# A Helical Minibinder Against a Bacterial Nucleotidyltransferase Domain

The target was a bacterial protein containing a nucleotidyltransferase domain. Its site spanned helices, strands and loops, mixing nonpolar side chains with acidic and basic ones.

Target sequence: MISRITNGTISNHIAGLCQSIVDKFRPHKVILFGSYAYGTPAPDSDIDLLVVMPYAGKEMEKMVEVRRLLDSSMPVDVLVKTPHQIEEQIGLGDLFINEVLEKGKVLYEAGDS

The starting design, a 70-residue minibinder built on three helices: MRSLREEIREALRERNFRIFRSYIKTIAYEAGLALFRIEFGRNSEEAERKLEELREIYREAIEELEKELR

The predicted pose of the binder on its target:
Amino acid sequence: MISRITNGTISNHIAGLCQSIVDKFRPHKVILFGSYAYGTPAPDSDIDLLVVMPYAGKEMEKMVEVRRLLDSSMPVDVLVKTPHQIEEQIGLGDLFINEVLEKGKVLYEAGDS
Amino acid sequence: MRSLREEIREALRERNFRIFRSYIKTIAYEAGLALFRIEFGRNSEEAERKLEELREIYREAIEELEKELR
């Protein structure tokens, strides 16, 4: 009972975070990575999200904008990348972005209706 | 639009150290990416400017953290 409620609560929380991002920003994709996607999360683990979408302006300010929307009691790491940035990092052999795309859990992808 | 500096300062003022850690983690990610672009990518001047900005934000964040611990 307690572990089922705890697991379901965390999964619902992550789904809620994803839905908030989708409703506000209409991204191309939202990917869960890190311990909640392919590790064993601890109570103090961050929720790690990659948001793939076009944006104008500075990357760090867009990240702050997305982060503040979520208003989560848990720390949420948000990375915001355009589709072009993702393709560029793949072409450069960026091991981090390749791991996220390979092992991450796609929570949302545009056209998934 | 709020800056990263303002977010870090607010997190420290509220003693929300988990959020502070989250922003520091993001700075580390982006600094690493900027270094990678300087060494192996194109448009290294833009990456160098970004890295310098991130370094200054990090320095300011640590100084503010030390003040809060006094």

All structures and effects described here were computed, from predictions assessed at the binding interface, and none was measured. Each variant was made from the current lead, the best design up to that point, and compared with it.

## 1. Position 50

The first variant carried arginine in place of binder Lys50, which formed a salt bridge from helix 3 to target Glu59. It scored below the starting design and was dropped. Its placement on the target was uncertain. Arginine keeps the charge, so its broader, flatter tip may have suited this spot less well.

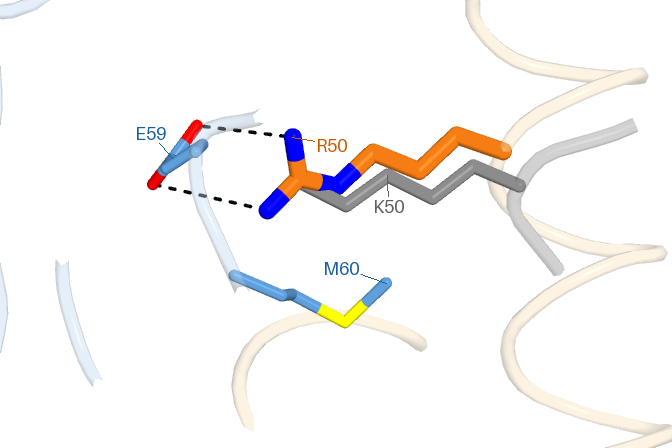
Arginine in place of Lys50 near target Glu59 and Met60, with the old side chain gray, the new one orange and target residues blue. These views use one predicted model apiece and draw its polar contacts as dashes; only those that persist from model to model count as bonds in the text.

## 2. Position 2

Isoleucine was put in place of Arg2, which lay in the binder's N-terminal loop against the similarly charged target Arg68. The modelled interaction was essentially unchanged, and the current lead stayed. Ile2 packed against target Val64 and Arg68, while binder Met1 lost touch with target Glu65. Any repulsion between the arginines had apparently cost little.

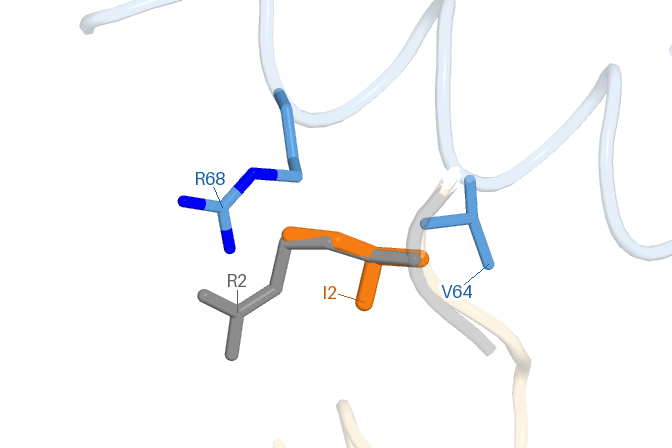
Isoleucine in place of Arg2, with target Val64 and Arg68.

## 3. Positions 2 and 36

This variant combined lysine in place of Arg2 with asparagine in place of Phe36. Binder Arg2 adjoined target Arg68, and Phe36, on helix 2, rested on target Leu92. The pair was computed to be strongly unfavorable, and no reliable complex emerged. Since position 2 had tolerated isoleucine, losing the ring against leucine was the likelier cause, though it was not tested alone.

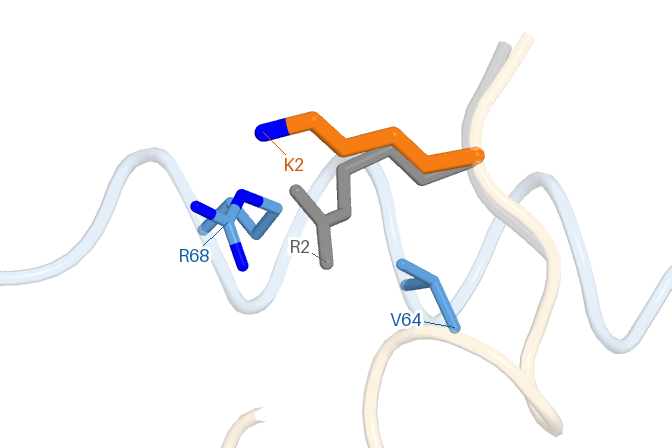
Lysine in place of Arg2, with target Val64 and Arg68.

## 4. Positions 18 and 19

Helix 2 received glutamine in place of Arg18 and proline in place of Ile19. Arg18 hydrogen-bonded to the backbone of target Pro43 and Asp44 and lay against Asp44 and Pro75; Ile19 made no lasting contact. The variant scored far below the current lead, with no dependable binding position. Proline lacks the amide hydrogen that a helix uses and may have distorted this one, while glutamine gave up arginine's reach and charge.

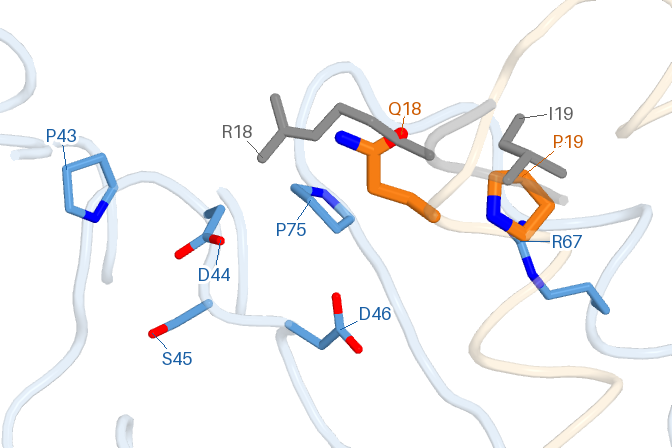
Glutamine in place of Arg18 and proline in place of Ile19, with target Pro43 to Asp46, Arg67 and Pro75.

## 5. Positions 4 and 7

Helix 1 took valine in place of Leu4 and phenylalanine in place of Glu7. Leu4 touched target Met60, while Glu7 lay against target Val64 and formed a salt bridge with Arg68. The modelled interaction got weaker, and the binder's orientation became uncertain. Either the shorter reach of valine or the missing negative charge could have been responsible.

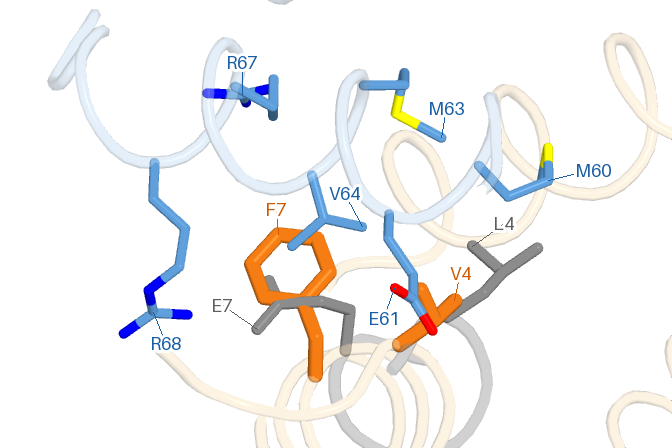
Valine in place of Leu4 and phenylalanine in place of Glu7, with target residues including Met60, Val64 and Arg68.

## 6. Positions 7 and 30

Leucine in place of Glu7 was paired with glutamine in place of Glu30. Binder Glu7 bridged to target Arg68; Glu30, on helix 2, bridged to target Lys81, touched Met60 and sat near the similarly charged Glu59. The result was computed to be highly unfavorable, and the complex could not be placed with confidence. Losing these salt bridges probably outweighed any relief of repulsion from Glu59.

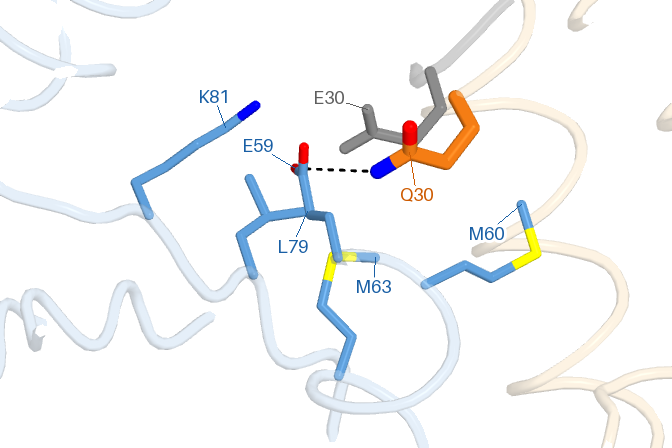
Glutamine in place of Glu30, with target residues including Glu59, Met60 and Lys81.

## 7. Position 1

Arginine went in place of the binder's terminal Met1, which rested on target Glu61 and Glu65. The variant scored about level with the current lead and was not kept. Arg1 only grazed Glu61. A positive charge beside glutamates might seem attractive, but a chain end is often too mobile to hold a salt bridge.

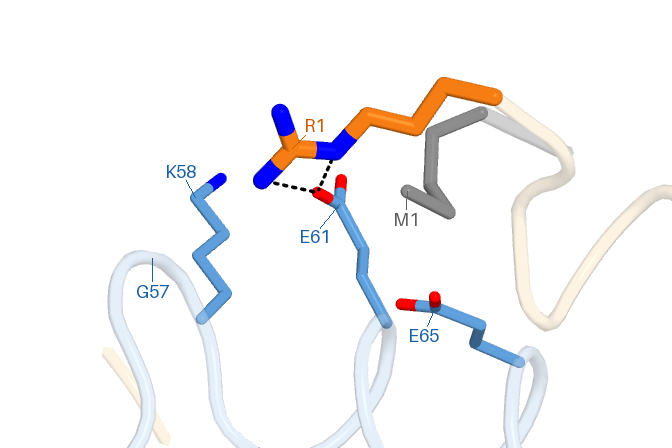
Arginine in place of Met1, with target Gly57, Lys58, Glu61 and Glu65.

## 8. Positions 23 and 33

Helix 2 was given methionine in place of Tyr23 and serine in place of Leu33. Tyr23 lay against target Met63 and Arg67, and Leu33 against target Gln89. This combination scored below the current lead and yielded no trustworthy arrangement. One substitution removed a flat ring and the other most of a nonpolar side chain, so either could have loosened the packing.

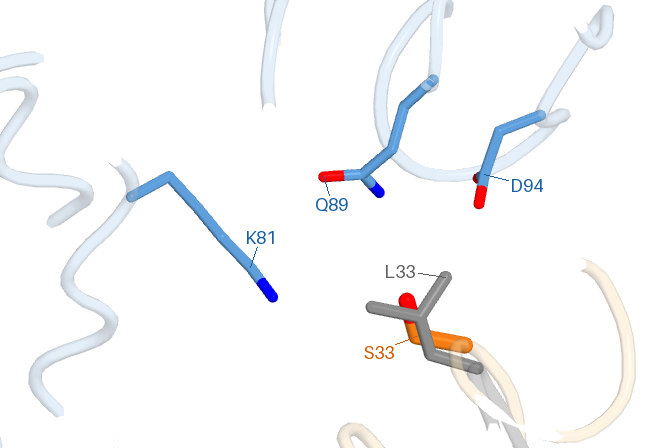
Serine in place of Leu33, with target Lys81, Gln89 and Asp94.

## 9. Positions 23 and 37

Here the binder had glutamate in place of Tyr23 and tyrosine in place of Arg37. Tyr23 covered target Met63 and Arg67, while Arg37, further along helix 2, formed a salt bridge with target Glu88. The modelled interaction got much weaker, leaving the binding geometry unresolved. Glutamate was plausibly a poor neighbor for methionine, and tyrosine could not supply the charge that paired with Glu88.

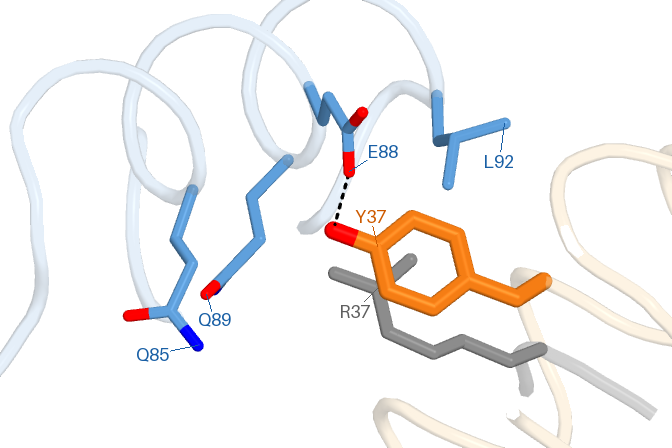
Tyrosine in place of Arg37, with target Gln85, Glu88, Gln89 and Leu92.

## 10. Positions 26 and 33

Helix 2 received valine in place of Thr26, which touched target Met63, and phenylalanine in place of Leu33, which touched target Gln89. The pair was computed to be favorable and became the current lead.

Val26 lay against target Met63 and Asp77. The new ring at position 33 reached target Leu79, Lys81, Gln89, Phe96 and Ile97. Binder Phe36 gained target Gly93 and Asp94, and binder Tyr29 met the target's own Phe33, although binder Met1 left target Glu65. The larger ring seemed to fill a partly nonpolar patch that leucine had left open, but its share could not be separated from valine's.

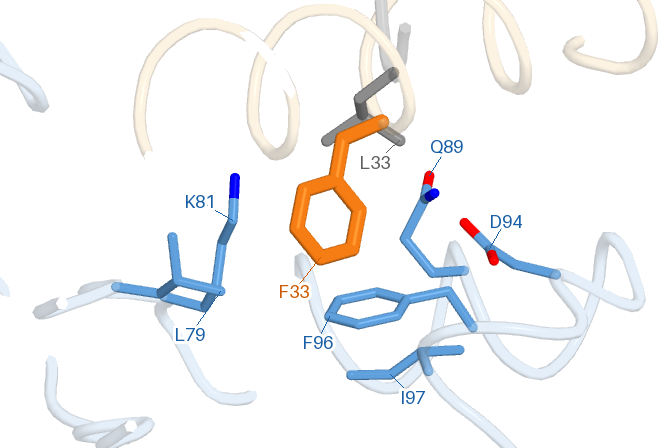
Phenylalanine in place of Leu33, with target Leu79, Lys81, Gln89, Asp94, Phe96 and Ile97.

## 11. Positions 18 and 40

This variant had lysine in place of Arg18 and glutamine in place of Phe40, both on helix 2. Arg18 now lay against target Asp44 and hydrogen-bonded to its backbone, while Phe40 only brushed target Leu92. It scored below the current lead and was set aside.

Lys18 made just a faint contact with target Pro75. Binder Gln40 and Arg42 settled against target Leu92, but binder Arg37 stopped packing against target Gln89. The added packing may not have compensated for this and the lost hydrogen bond.

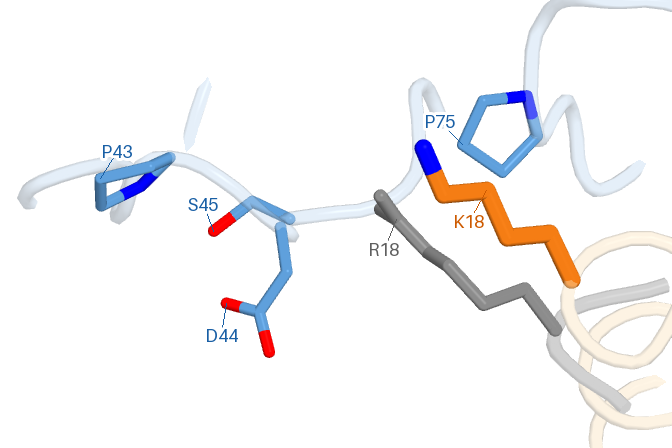
Lysine in place of Arg18, with target Pro43, Asp44, Ser45 and Pro75.

## 12. Position 29

Isoleucine was put in place of Tyr29, which projected from helix 2 onto target Phe33, Leu79 and Phe96. The modelled interaction got stronger, and this variant took over as the current lead.

Ile29 kept target Leu79 and Phe96 but no longer reached target Phe33. Binder Phe33 gained target Asp94, while binder Val26 lost target Met63. A compact, wholly nonpolar side chain may have fitted better beside the ring introduced one helical turn away.

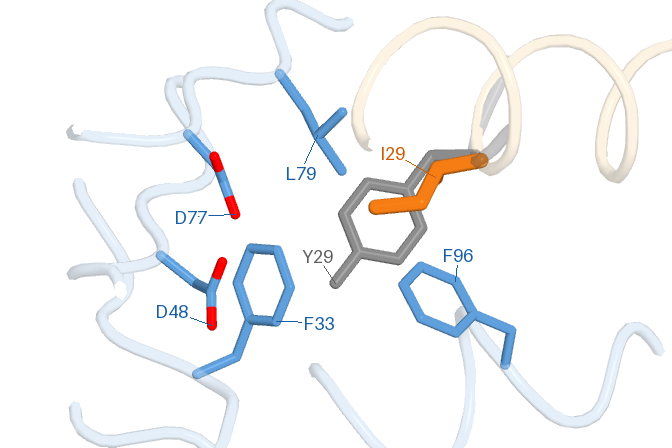
Isoleucine in place of Tyr29, with target Phe33, Asp48, Asp77, Leu79 and Phe96.

## 13. Positions 1 and 19

Histidine in place of Met1 was combined with lysine in place of Ile19. Binder Met1 rested on target Glu61, and Ile19, on helix 2, only skimmed target Arg67. The variant scored above the current lead and replaced it. His1 made only slight contact with Glu61, as did Lys19 with Arg67, so the contacts did not explain the gain.

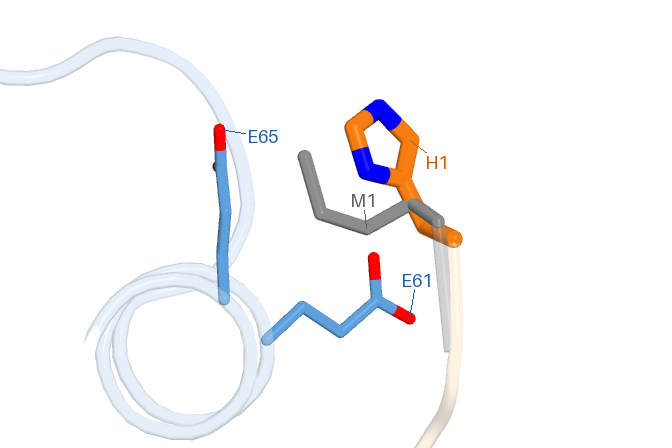
Histidine in place of Met1, with target Glu61 and Glu65.

## 14. Positions 22 and 25

Asparagine went in place of both Ser22 and Lys25 on helix 2. Ser22 hydrogen-bonded to target Asp77 and the backbone of Val76, and Lys25 formed salt bridges with target Asp48 and Asp77. The change was computed to be very unfavorable and was rejected.

Asn22 hydrogen-bonded to target Asp46, Arg67 and Asp77, and Asn25 to Asp46, which also gained a salt bridge from binder Arg21. However, binder Leu4, Val26 and Phe33 lost their packing against target Met63, Asp77 and Ile97, respectively. Neutral amides were probably poor replacements for a lysine between aspartates and a small serine close to the strand.

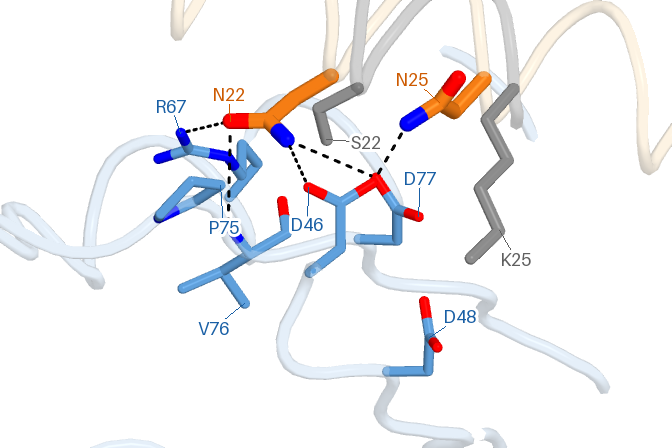
Asparagine in place of Ser22 and Lys25, with target Asp46, Asp48, Arg67, Pro75, Val76 and Asp77.

## 15. Positions 3 and 43

The binder's loops received threonine in place of Ser3, which grazed target Glu61 and Val64, and lysine in place of Asn43, which had no persistent target contact. The modelled interaction hardly changed, and the current lead was retained. The new residues were equally peripheral, which probably explained the indifference, although binder Leu4 lost target Met63.

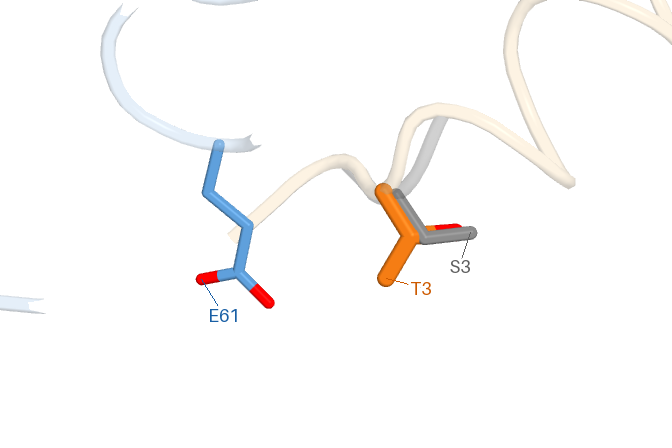
Threonine in place of Ser3, with target Glu61.

## 16. Positions 7 and 25

This variant carried arginine in place of Glu7 and asparagine in place of Lys25. Binder Glu7 touched target Val64 and bridged to Arg68, while Lys25 bridged to target Asp48 and Asp77. It scored far below the current lead, and no convincing complex was predicted. Arg7 would have faced another arginine, and Asn25 offered the aspartates no countercharge; either could have contributed.

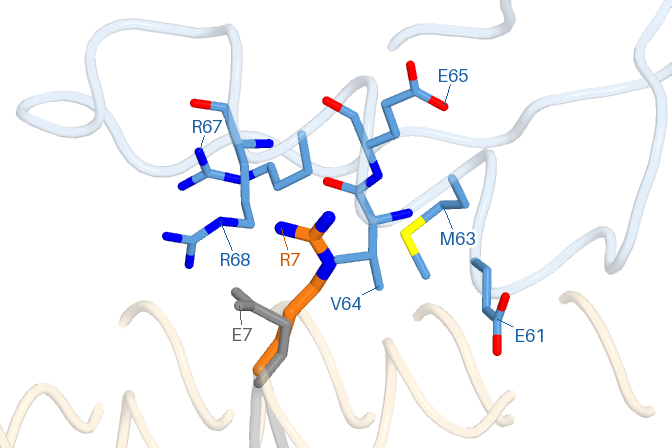
Arginine in place of Glu7, laid onto the earlier design's pose, with target residues including Val64, Arg67 and Arg68.

## The resulting design

Variant 13 was the best overall. It carried His1, Lys19, Val26, Ile29 and Phe33, scored far above the starting design and had a confidently predicted interface.

Final sequence: HRSLREEIREALRERNFRKFRSYIKVIAIEAGFALFRIEFGRNSEEAERKLEELREIYREAIEELEKELR

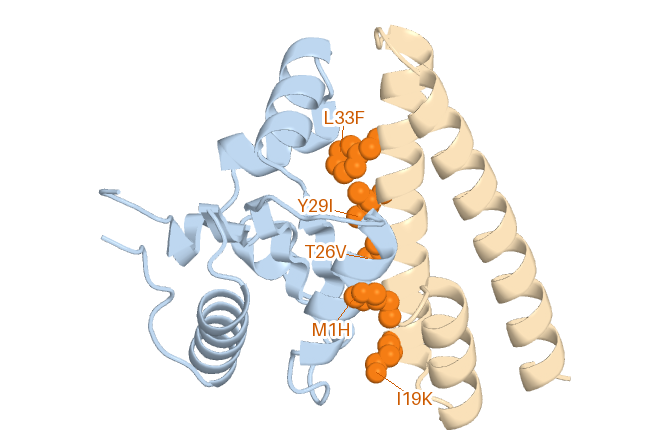
The whole final complex, with the target pale blue, the binder pale orange and side chains that differ from the start as orange spheres.

## What the predictions favored

Helix 2 carried most of the interface. The predictions favored a compact nonpolar residue at binder position 29 against target Leu79 and Phe96, and an aromatic ring at 33 against target Gln89, Phe96 and Ile97, accompanied by valine at 26. Binder Phe36 covered target Leu92, Tyr23 lay on target Met63 and Arg67, and Leu4 on target Met60 and Val64.

Around this packing, they favored complementary charges: binder Glu7 facing target Arg68, Lys25 facing Asp48 and Asp77, Glu30 facing Lys81, Arg37 facing Glu88, and Lys50 facing Glu59. Binder Ser22 supplied hydrogen bonds to the target strand, and designs retaining Arg18 fared better. Binder positions 2, 3 and 43 tolerated some change.

The predictions argued against neutralizing or reversing the paired charges, putting polar residues at the nonpolar contacts, and introducing proline into helix 2. Most of these warnings rested on double substitutions, whose individual effects remained uncertain. Only Ile29 and Lys50 were shown to be preferable by single substitutions, the latter over arginine despite their shared charge.